The target was a polymerase beta nucleotidyltransferase domain-containing protein from Campylobacterota.

Target sequence, possibly a single domain: MRLQRSEIDIIKSTLHEIIDDAKIFLFGSRTDDTKKGGDIDLFVQTRKSITLKDELKILSRMELRGIGRKIDLIIQTPQTPPQKLFETILKEGILL

Starting nanobody (VHH), numbered sequentially: QVQLVETGGGLVQTGGSLRLSCKASGRTDDSAIMGWFRQAPGKERDFVAKIGSSGSGTTYADSVKGRFTISRDNASNMVYLLMNNLKPEDTAVYYCAARSPFTRNDDSPAYYRYWGQGTQVTVSS

Modelled complex:
Amino acid sequence: MRLQRSEIDIIKSTLHEIIDDAKIFLFGSRTDDTKKGGDIDLFVQTRKSITLKDELKILSRMELRGIGRKIDLIIQTPQTPPQKLFETILKEGILL
Amino acid sequence: QVQLVETGGGLVQTGGSLRLSCKASGRTDDSAIMGWFRQAPGKERDFVAKIGSSGSGTTYADSVKGRFTISRDNASNMVYLLMNNLKPEDTAVYYCAARSPFTRNDDSPAYYRYWGQGTQVTVSS
Repeated sequence: MRLQRSEIDIIKSTLHEIIDDAKIFLFGSRTDDTKKGGDIDLFVQTRKSITLKDELKILSRMELRGIGRKIDLIIQTPQTPPQKLFETILKEGILL
Repeated sequence: QVQLVETGGGLVQTGGSLRLSCKASGRTDDSAIMGWFRQAPGKERDFVAKIGSSGSGTTYADSVKGRFTISRDNASNMVYLLMNNLKPEDTAVYYCAARSPFTRNDDSPAYYRYWGQGTQVTVSS
């Protein structure tokens, strides 16, 4: 796991301010991300409807609170179509 | 709440043309990237095209490049897909979709938050 404890705390608290039922998984593609380094890949499951403005608020708060690495955020809601990637993340990702 | 509604699907002969339209209602954000995806029976949704908020920054799947044109009219909250020289392989349900410009810039449907109900396009031989 490549996250510091402080980064995990910021991610969890910030997400839960806006998406209080969030289940948060850390995942990552090793092929492309190893060349670019450093990105934090997050998958969030929620039963809530999340706007694009909410997503921007989450990302900007994380940055302001000390996350210096780029965050890649995928959000699954009940309206999200099924995808094989989500199954892989649920099997191989790390629940925070 | 954003709702996307596709129109313009139908039955067309090989070599023909169709123009799909997508109306966004409940308007939220002019900064959204808009895209078209298609899904054949038993397959996942495949990327077709996307367009940036200003009407620039177009990207096309290789299979449709040169035949399809995406455009948008922000004043009317419309996105269009002009499909020329249609082939039987283009038969699918076509979906309009929207995503944030602030996350990873790739063509995966995982990054699209809002989706329309789809419109059927059938290309007969």

All structures here were predicted, and every statement about binding rests on computed assessments of their interfaces rather than on measurement.

F102Y/D106S was predicted to make the nanobody bind the target better. In CDR3, Tyr102 lay against target Leu56 as the phenylalanine had, while neither Asp106 nor Ser106 kept a steady contact. Nearby, binder Ser100 gained a hydrogen bond to target Glu55, and binder Arg104 a salt bridge to target Asp39. Removing a negative charge may have suited this acidic surface, although the two effects could not be separated. Both substitutions were carried forward.

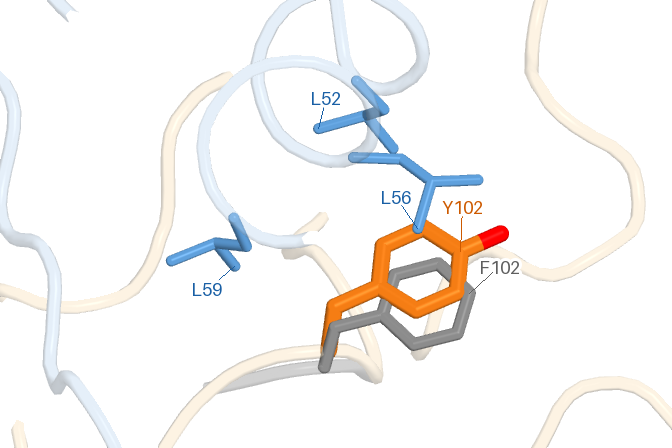
F102Y beside target Leu52, Leu56 and Leu59, with the old side chain gray, the new one orange and target residues blue. These views use one predicted model apiece and draw its polar contacts as dashes; the discussion ignores those that don't recur across predictions.

Relative to the best design so far, D29T/R113K gave a poorer predicted binder. CDR3 Arg113 had packed against target Leu52 and Ile75, hydrogen-bonded to the Ile50 backbone and formed a salt bridge with Glu55. Lysine kept only the salt bridge, and Thr29 in CDR1 lost the aspartate's contact with target Leu52. Positive charge alone appeared insufficient at position 113.

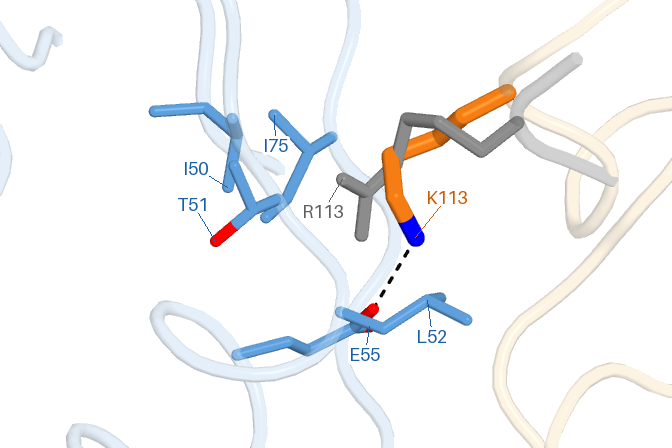
R113K with target Ile50, Leu52, Glu55 and Ile75.

The Y102L/R104L mutant's modelled grip on the target was looser than before. Binder Leu102 still met target Leu56, but Leu104 gave up the arginine's salt bridges to target Asp39, Asp41 and Asp72 and only grazed Lys70. Other CDR3 hydrogen bonds, to target Glu55 and Gln83, also disappeared. A nonpolar side chain was probably a poor partner for the aspartate cluster.

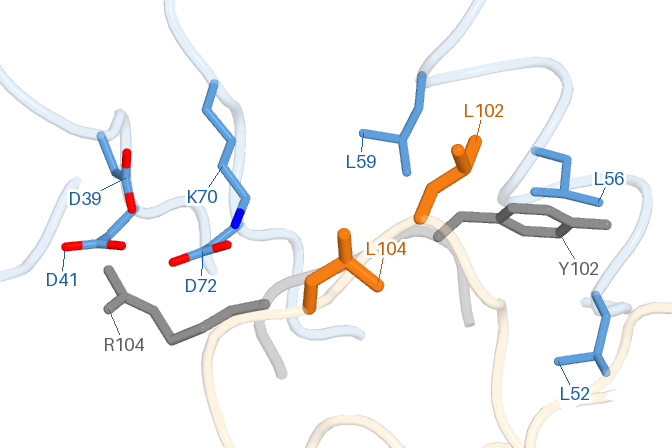
Y102L/R104L with target Asp39, Asp41, Leu56 and Asp72.

S100D/R113A was computed to make the nanobody bind far worse. The mutant could not be placed reliably on the target, so only the earlier contacts offered a clue. Binder Ser100 and Arg113 had both engaged target Glu55. Putting an acid beside that glutamate while removing its positive partner could have caused repulsion, and alanine was too short to reproduce the arginine's packing.

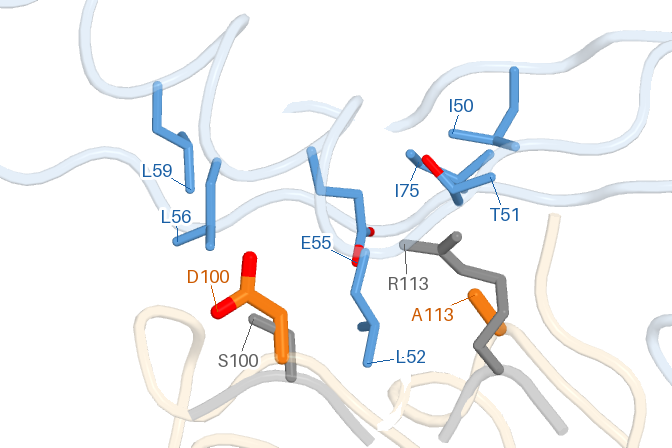
S100D/R113A with target Ile50, Leu52, Glu55 and Ile75.

Compared with the best design so far, D29G/A110V yielded a roughly equivalent binder in the prediction and was not kept. CDR3 Ala110 had touched target Ile74 and Phe86. Valine extended this packing to Gln83 and Leu85 but lost a backbone hydrogen bond to Gln83. Binder Gly29 let go of target Leu52, while binder Pro101 and Tyr102 gained contacts along the same helix. Gains and losses may have cancelled.

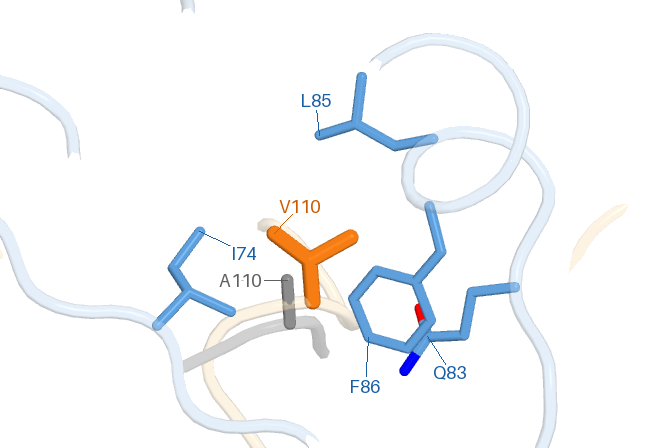
A110V with target Ile74, Gln83, Leu85 and Phe86.

The predicted hold of M34Y/R113N was weaker than that of the best design so far. Position 34 in CDR1 made no lasting contact in either form. Binder Asn113 hydrogen-bonded to target Glu55 and the backbone of Leu73 and Ile75, but lacked the salt bridge and the packing on Leu52. The new polar contacts apparently did not compensate, though the bulkier Tyr34 may have carried its own cost.

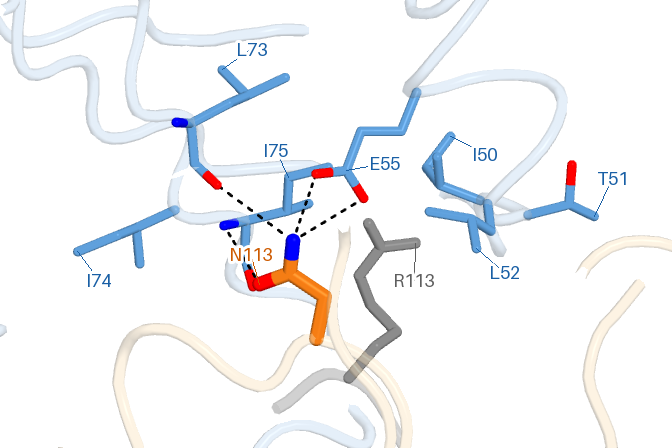
R113N with target Leu52, Glu55, Leu73 and Ile75.

A32V/Y102F left predicted binding about the same and was not adopted. In CDR1, Val32 rested on target Leu52, which alanine had only brushed, and binder Phe102 lay against target Glu55 as well as Leu56. This suggested that the tyrosine hydroxyl mattered little, unless the valine masked its loss.

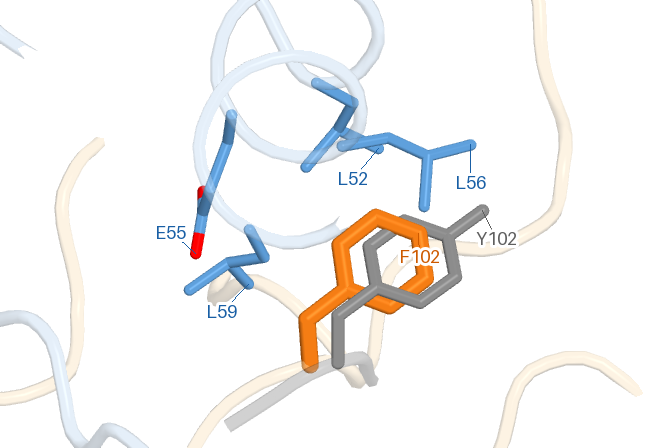
Y102F with target Leu52, Glu55, Leu56 and Leu59.

Against the best design so far, Y102L/R113L produced a better predicted binder. Binder Leu102 stayed on target Leu56. Binder Leu113 retained packing on target Leu52 while giving up the arginine's salt bridge, hydrogen bond and Ile75 contact. Its neighbor Tyr114 gained packing on target Thr51 and a hydrogen bond to the Leu52 backbone. A compact hydrophobic residue may have let this end of CDR3 settle more favorably, outweighing the lost polar contacts. Both substitutions were carried forward.

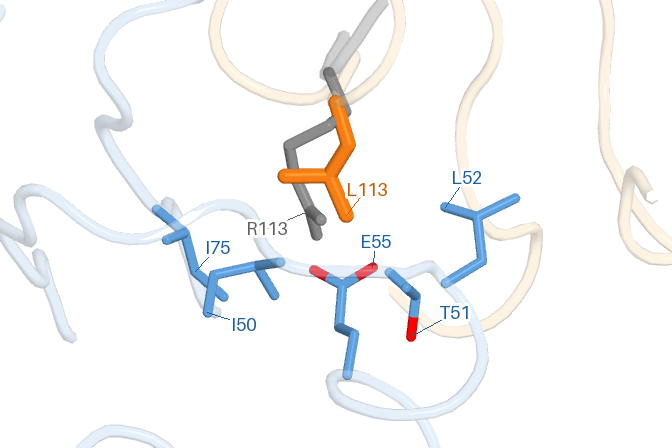
R113L with target Thr51, Leu52, Glu55 and Ile75.

The L102Y/N105D mutant's computed grip was tighter still. The restored binder Tyr102 packed against target Leu56, and binder Ser100 regained the hydrogen bond to target Glu55 that it had lost in the preceding step. CDR3 position 105 had no stable contact before or after. The aromatic ring may have helped position the loop, but an indirect effect of Asp105 was also possible. This mutant became the best design so far.

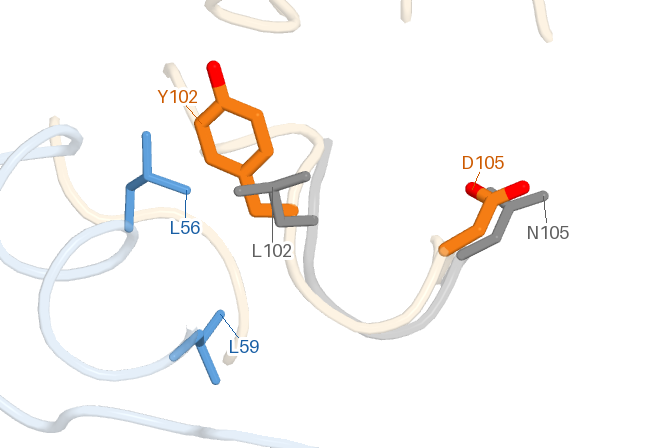
L102Y/N105D with target Leu56 and Leu59.

A110L/Y114W was predicted to make the nanobody bind far worse. Binder Leu110 reached target Leu85 in addition to Ile74 and Phe86. Binder Trp114 stayed on target Thr51 and Leu52 but hydrogen-bonded to the backbone of Ile50 instead of Leu52, and binder Leu113 lost its Leu52 contact. Enlarging both CDR3 side chains may have displaced a loop that already fitted closely.

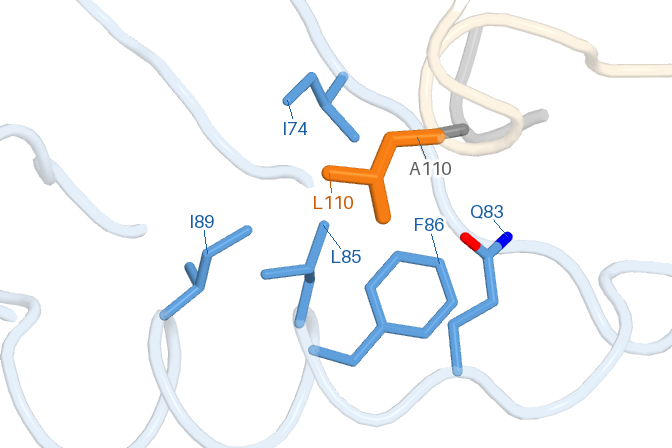
A110L with target Ile74, Gln83, Leu85 and Phe86.

Relative to the best design so far, G57S/Y114W was modelled as a poorer binder. Position 57 in CDR2 formed no persistent contact either way. Binder Trp114 lay against target Gln79, abandoning the tyrosine's packing on Thr51 and Leu52 and its backbone hydrogen bond. The larger indole was therefore the likelier cause, although it was not tested alone.

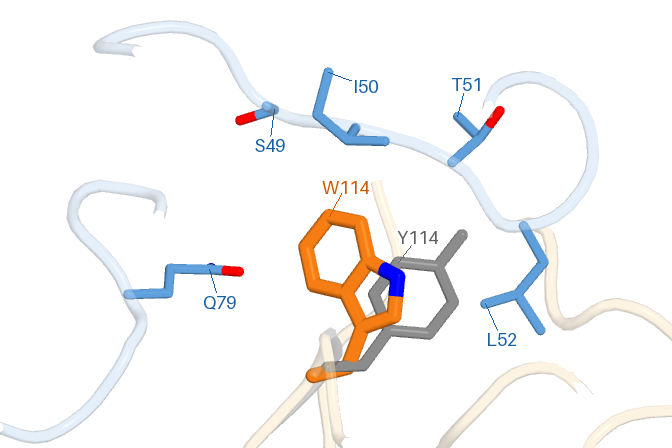
Y114W with target Thr51, Leu52 and Gln79.

The expected grip of S56G/L113R was far looser than before. Neither residue at CDR2 position 56 engaged the target steadily. Binder Arg113 recovered its bonds to target Glu55 and the Ile50 backbone but left Leu52. Binder Tyr114 lost its Thr51 contact and backbone hydrogen bond, and binder Ala110 came off target Ile74. The long, charged side chain seemed to secure its polar partners at the expense of the surrounding packing.

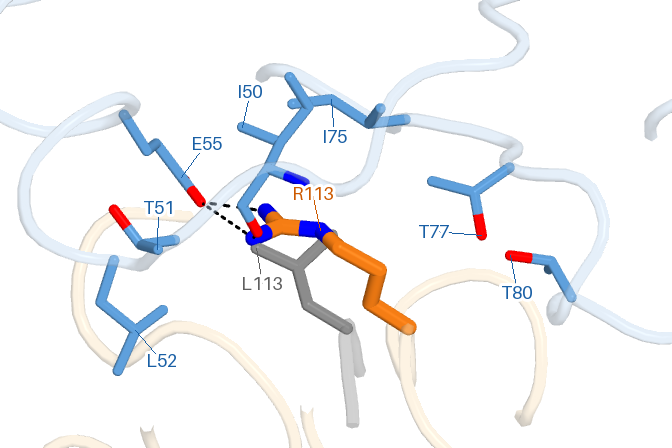
L113R with target Ile50, Leu52, Glu55, Ile75 and Thr80.

A32M/A110D made computed binding far worse, and no dependable bound arrangement emerged. Binder Ala110 had faced target Ile74 and Phe86, a nonpolar patch where burying a carboxylate would probably be costly. Methionine at CDR1 position 32, where alanine had only skimmed target Leu52, could also have crowded the interface.

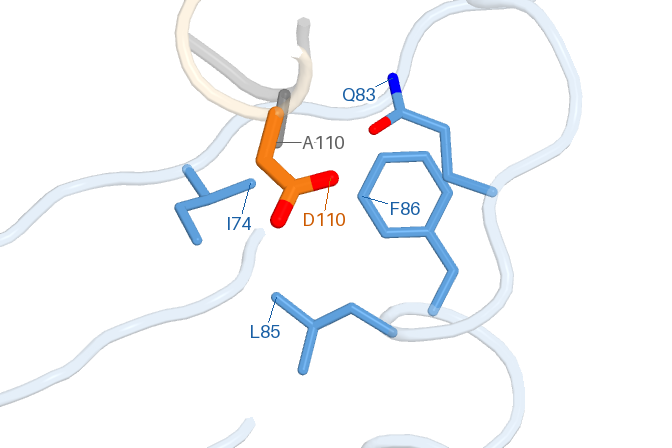
A110D with target Ile74, Gln83, Leu85 and Phe86.

Compared with the best design so far, T103S/L113R gave a much poorer predicted binder. In CDR3, Ser103 replaced the threonine's glancing contacts with a hydrogen bond to target Glu55, while binder Ser100 lost its own. Binder Arg113 paired with target Glu55, bonded to the Ile75 backbone and this time remained on Leu52. These contacts did not explain so large a decline, but the result again pointed toward leucine at position 113.

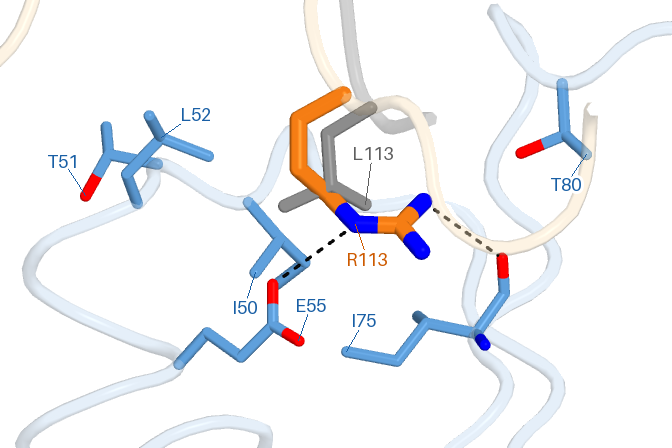
L113R with target Leu52, Glu55 and Ile75.

The T103V/A110L mutant held the target far more loosely in the prediction. Binder Val103 set a nonpolar group against target Glu55, Leu110 spread across target Ile74, Gln83, Leu85 and Phe86, and binder Tyr114 lost contact with target Thr51. Since valine had been tolerated at position 110 in an earlier background, leucine may have exceeded the available room, though losing the Thr103 hydroxyl could also have contributed.

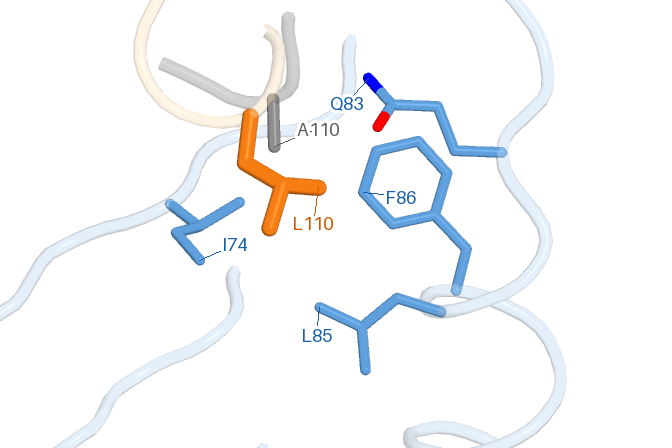
A110L beside target Ile74, Gln83, Leu85 and Phe86.

T103G/P109E was expected to make the nanobody bind far worse. Binder Gly103 lost the threonine's light contacts with target Glu55, Leu59, Asp72 and Leu73, while binder Glu109 met target Gln83 as proline had. The binder's Ser100 hydrogen bond and the packing of Tyr114 on target Thr51 both disappeared. Adding a glycine and removing a proline may have left CDR3 too flexible to maintain its shape.

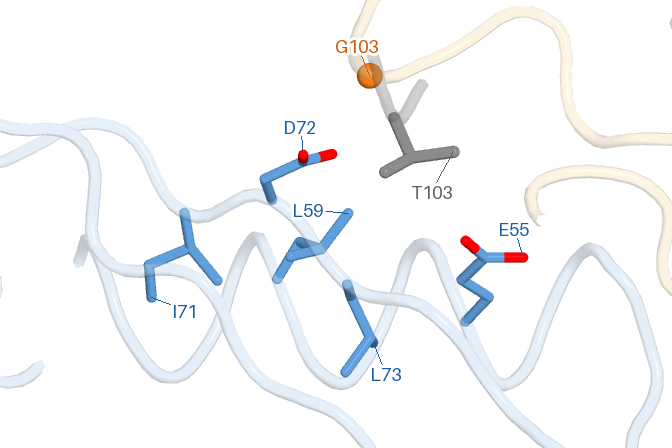
T103G with target Glu55, Leu59, Asp72 and Leu73.

Against the best design so far, A32N/R99L was a far poorer predicted binder, with no reliable placement on the target. Ala32 in CDR1 and Arg99 in CDR3 had each only grazed target Leu52, so direct contacts did not account for the result. Either residue may have supported the conformation of the binding loops.

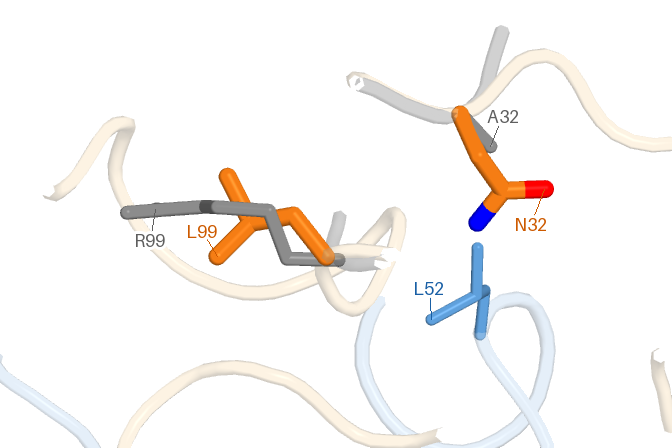
A32N/R99L laid onto the earlier design's pose, with target Leu52.

The best design overall was the one reached with L102Y/N105D, which differed from the starting nanobody by F102Y/N105D/D106S/R113L. It was predicted to bind far better than the start, and its interface was modelled with confidence.

Final sequence: QVQLVETGGGLVQTGGSLRLSCKASGRTDDSAIMGWFRQAPGKERDFVAKIGSSGSGTTYADSVKGRFTISRDNASNMVYLLMNNLKPEDTAVYYCAARSPYTRDSDSPAYYLYWGQGTQVTVSS

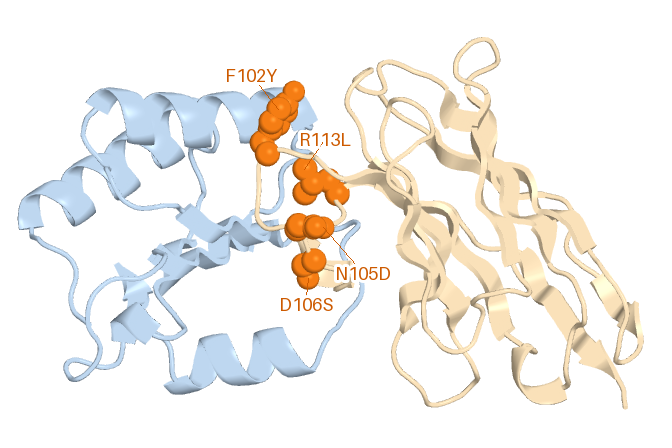
The final complex, with the target pale blue, the binder pale orange and side chains that differ from the start as orange spheres.

The predictions favored an interface carried by CDR3, with framework Arg45 and Trp115 resting on target Pro81. Along the target helix, they favored a hydrophobic leucine at binder position 113 against Leu52, tyrosine at 114 against Thr51 and Leu52, and a small hydrogen-bonding serine at 100 facing Glu55. Position 102 covered target Leu56, with tyrosine and phenylalanine appearing similarly suitable. The target's acidic patch around Asp72 was best met by a positive Arg104, supported by binder Tyr111, while target Ile74 and Phe86 suited a small nonpolar residue at 110. Binder Asp105 and Ser106 accompanied improvements without steady contacts of their own.

The predictions disfavored leucine or aspartate at binder position 110, tryptophan at 114, a return to arginine at 113, an acid at 100 and removal of the charge at 104. Mutants that replaced Arg99, Thr103 or Pro109 also fared poorly. Because substitutions were always paired, each of these preferences remained an inference, but together they suggested that a close fit of the loop mattered more than added bulk or extra polar contacts.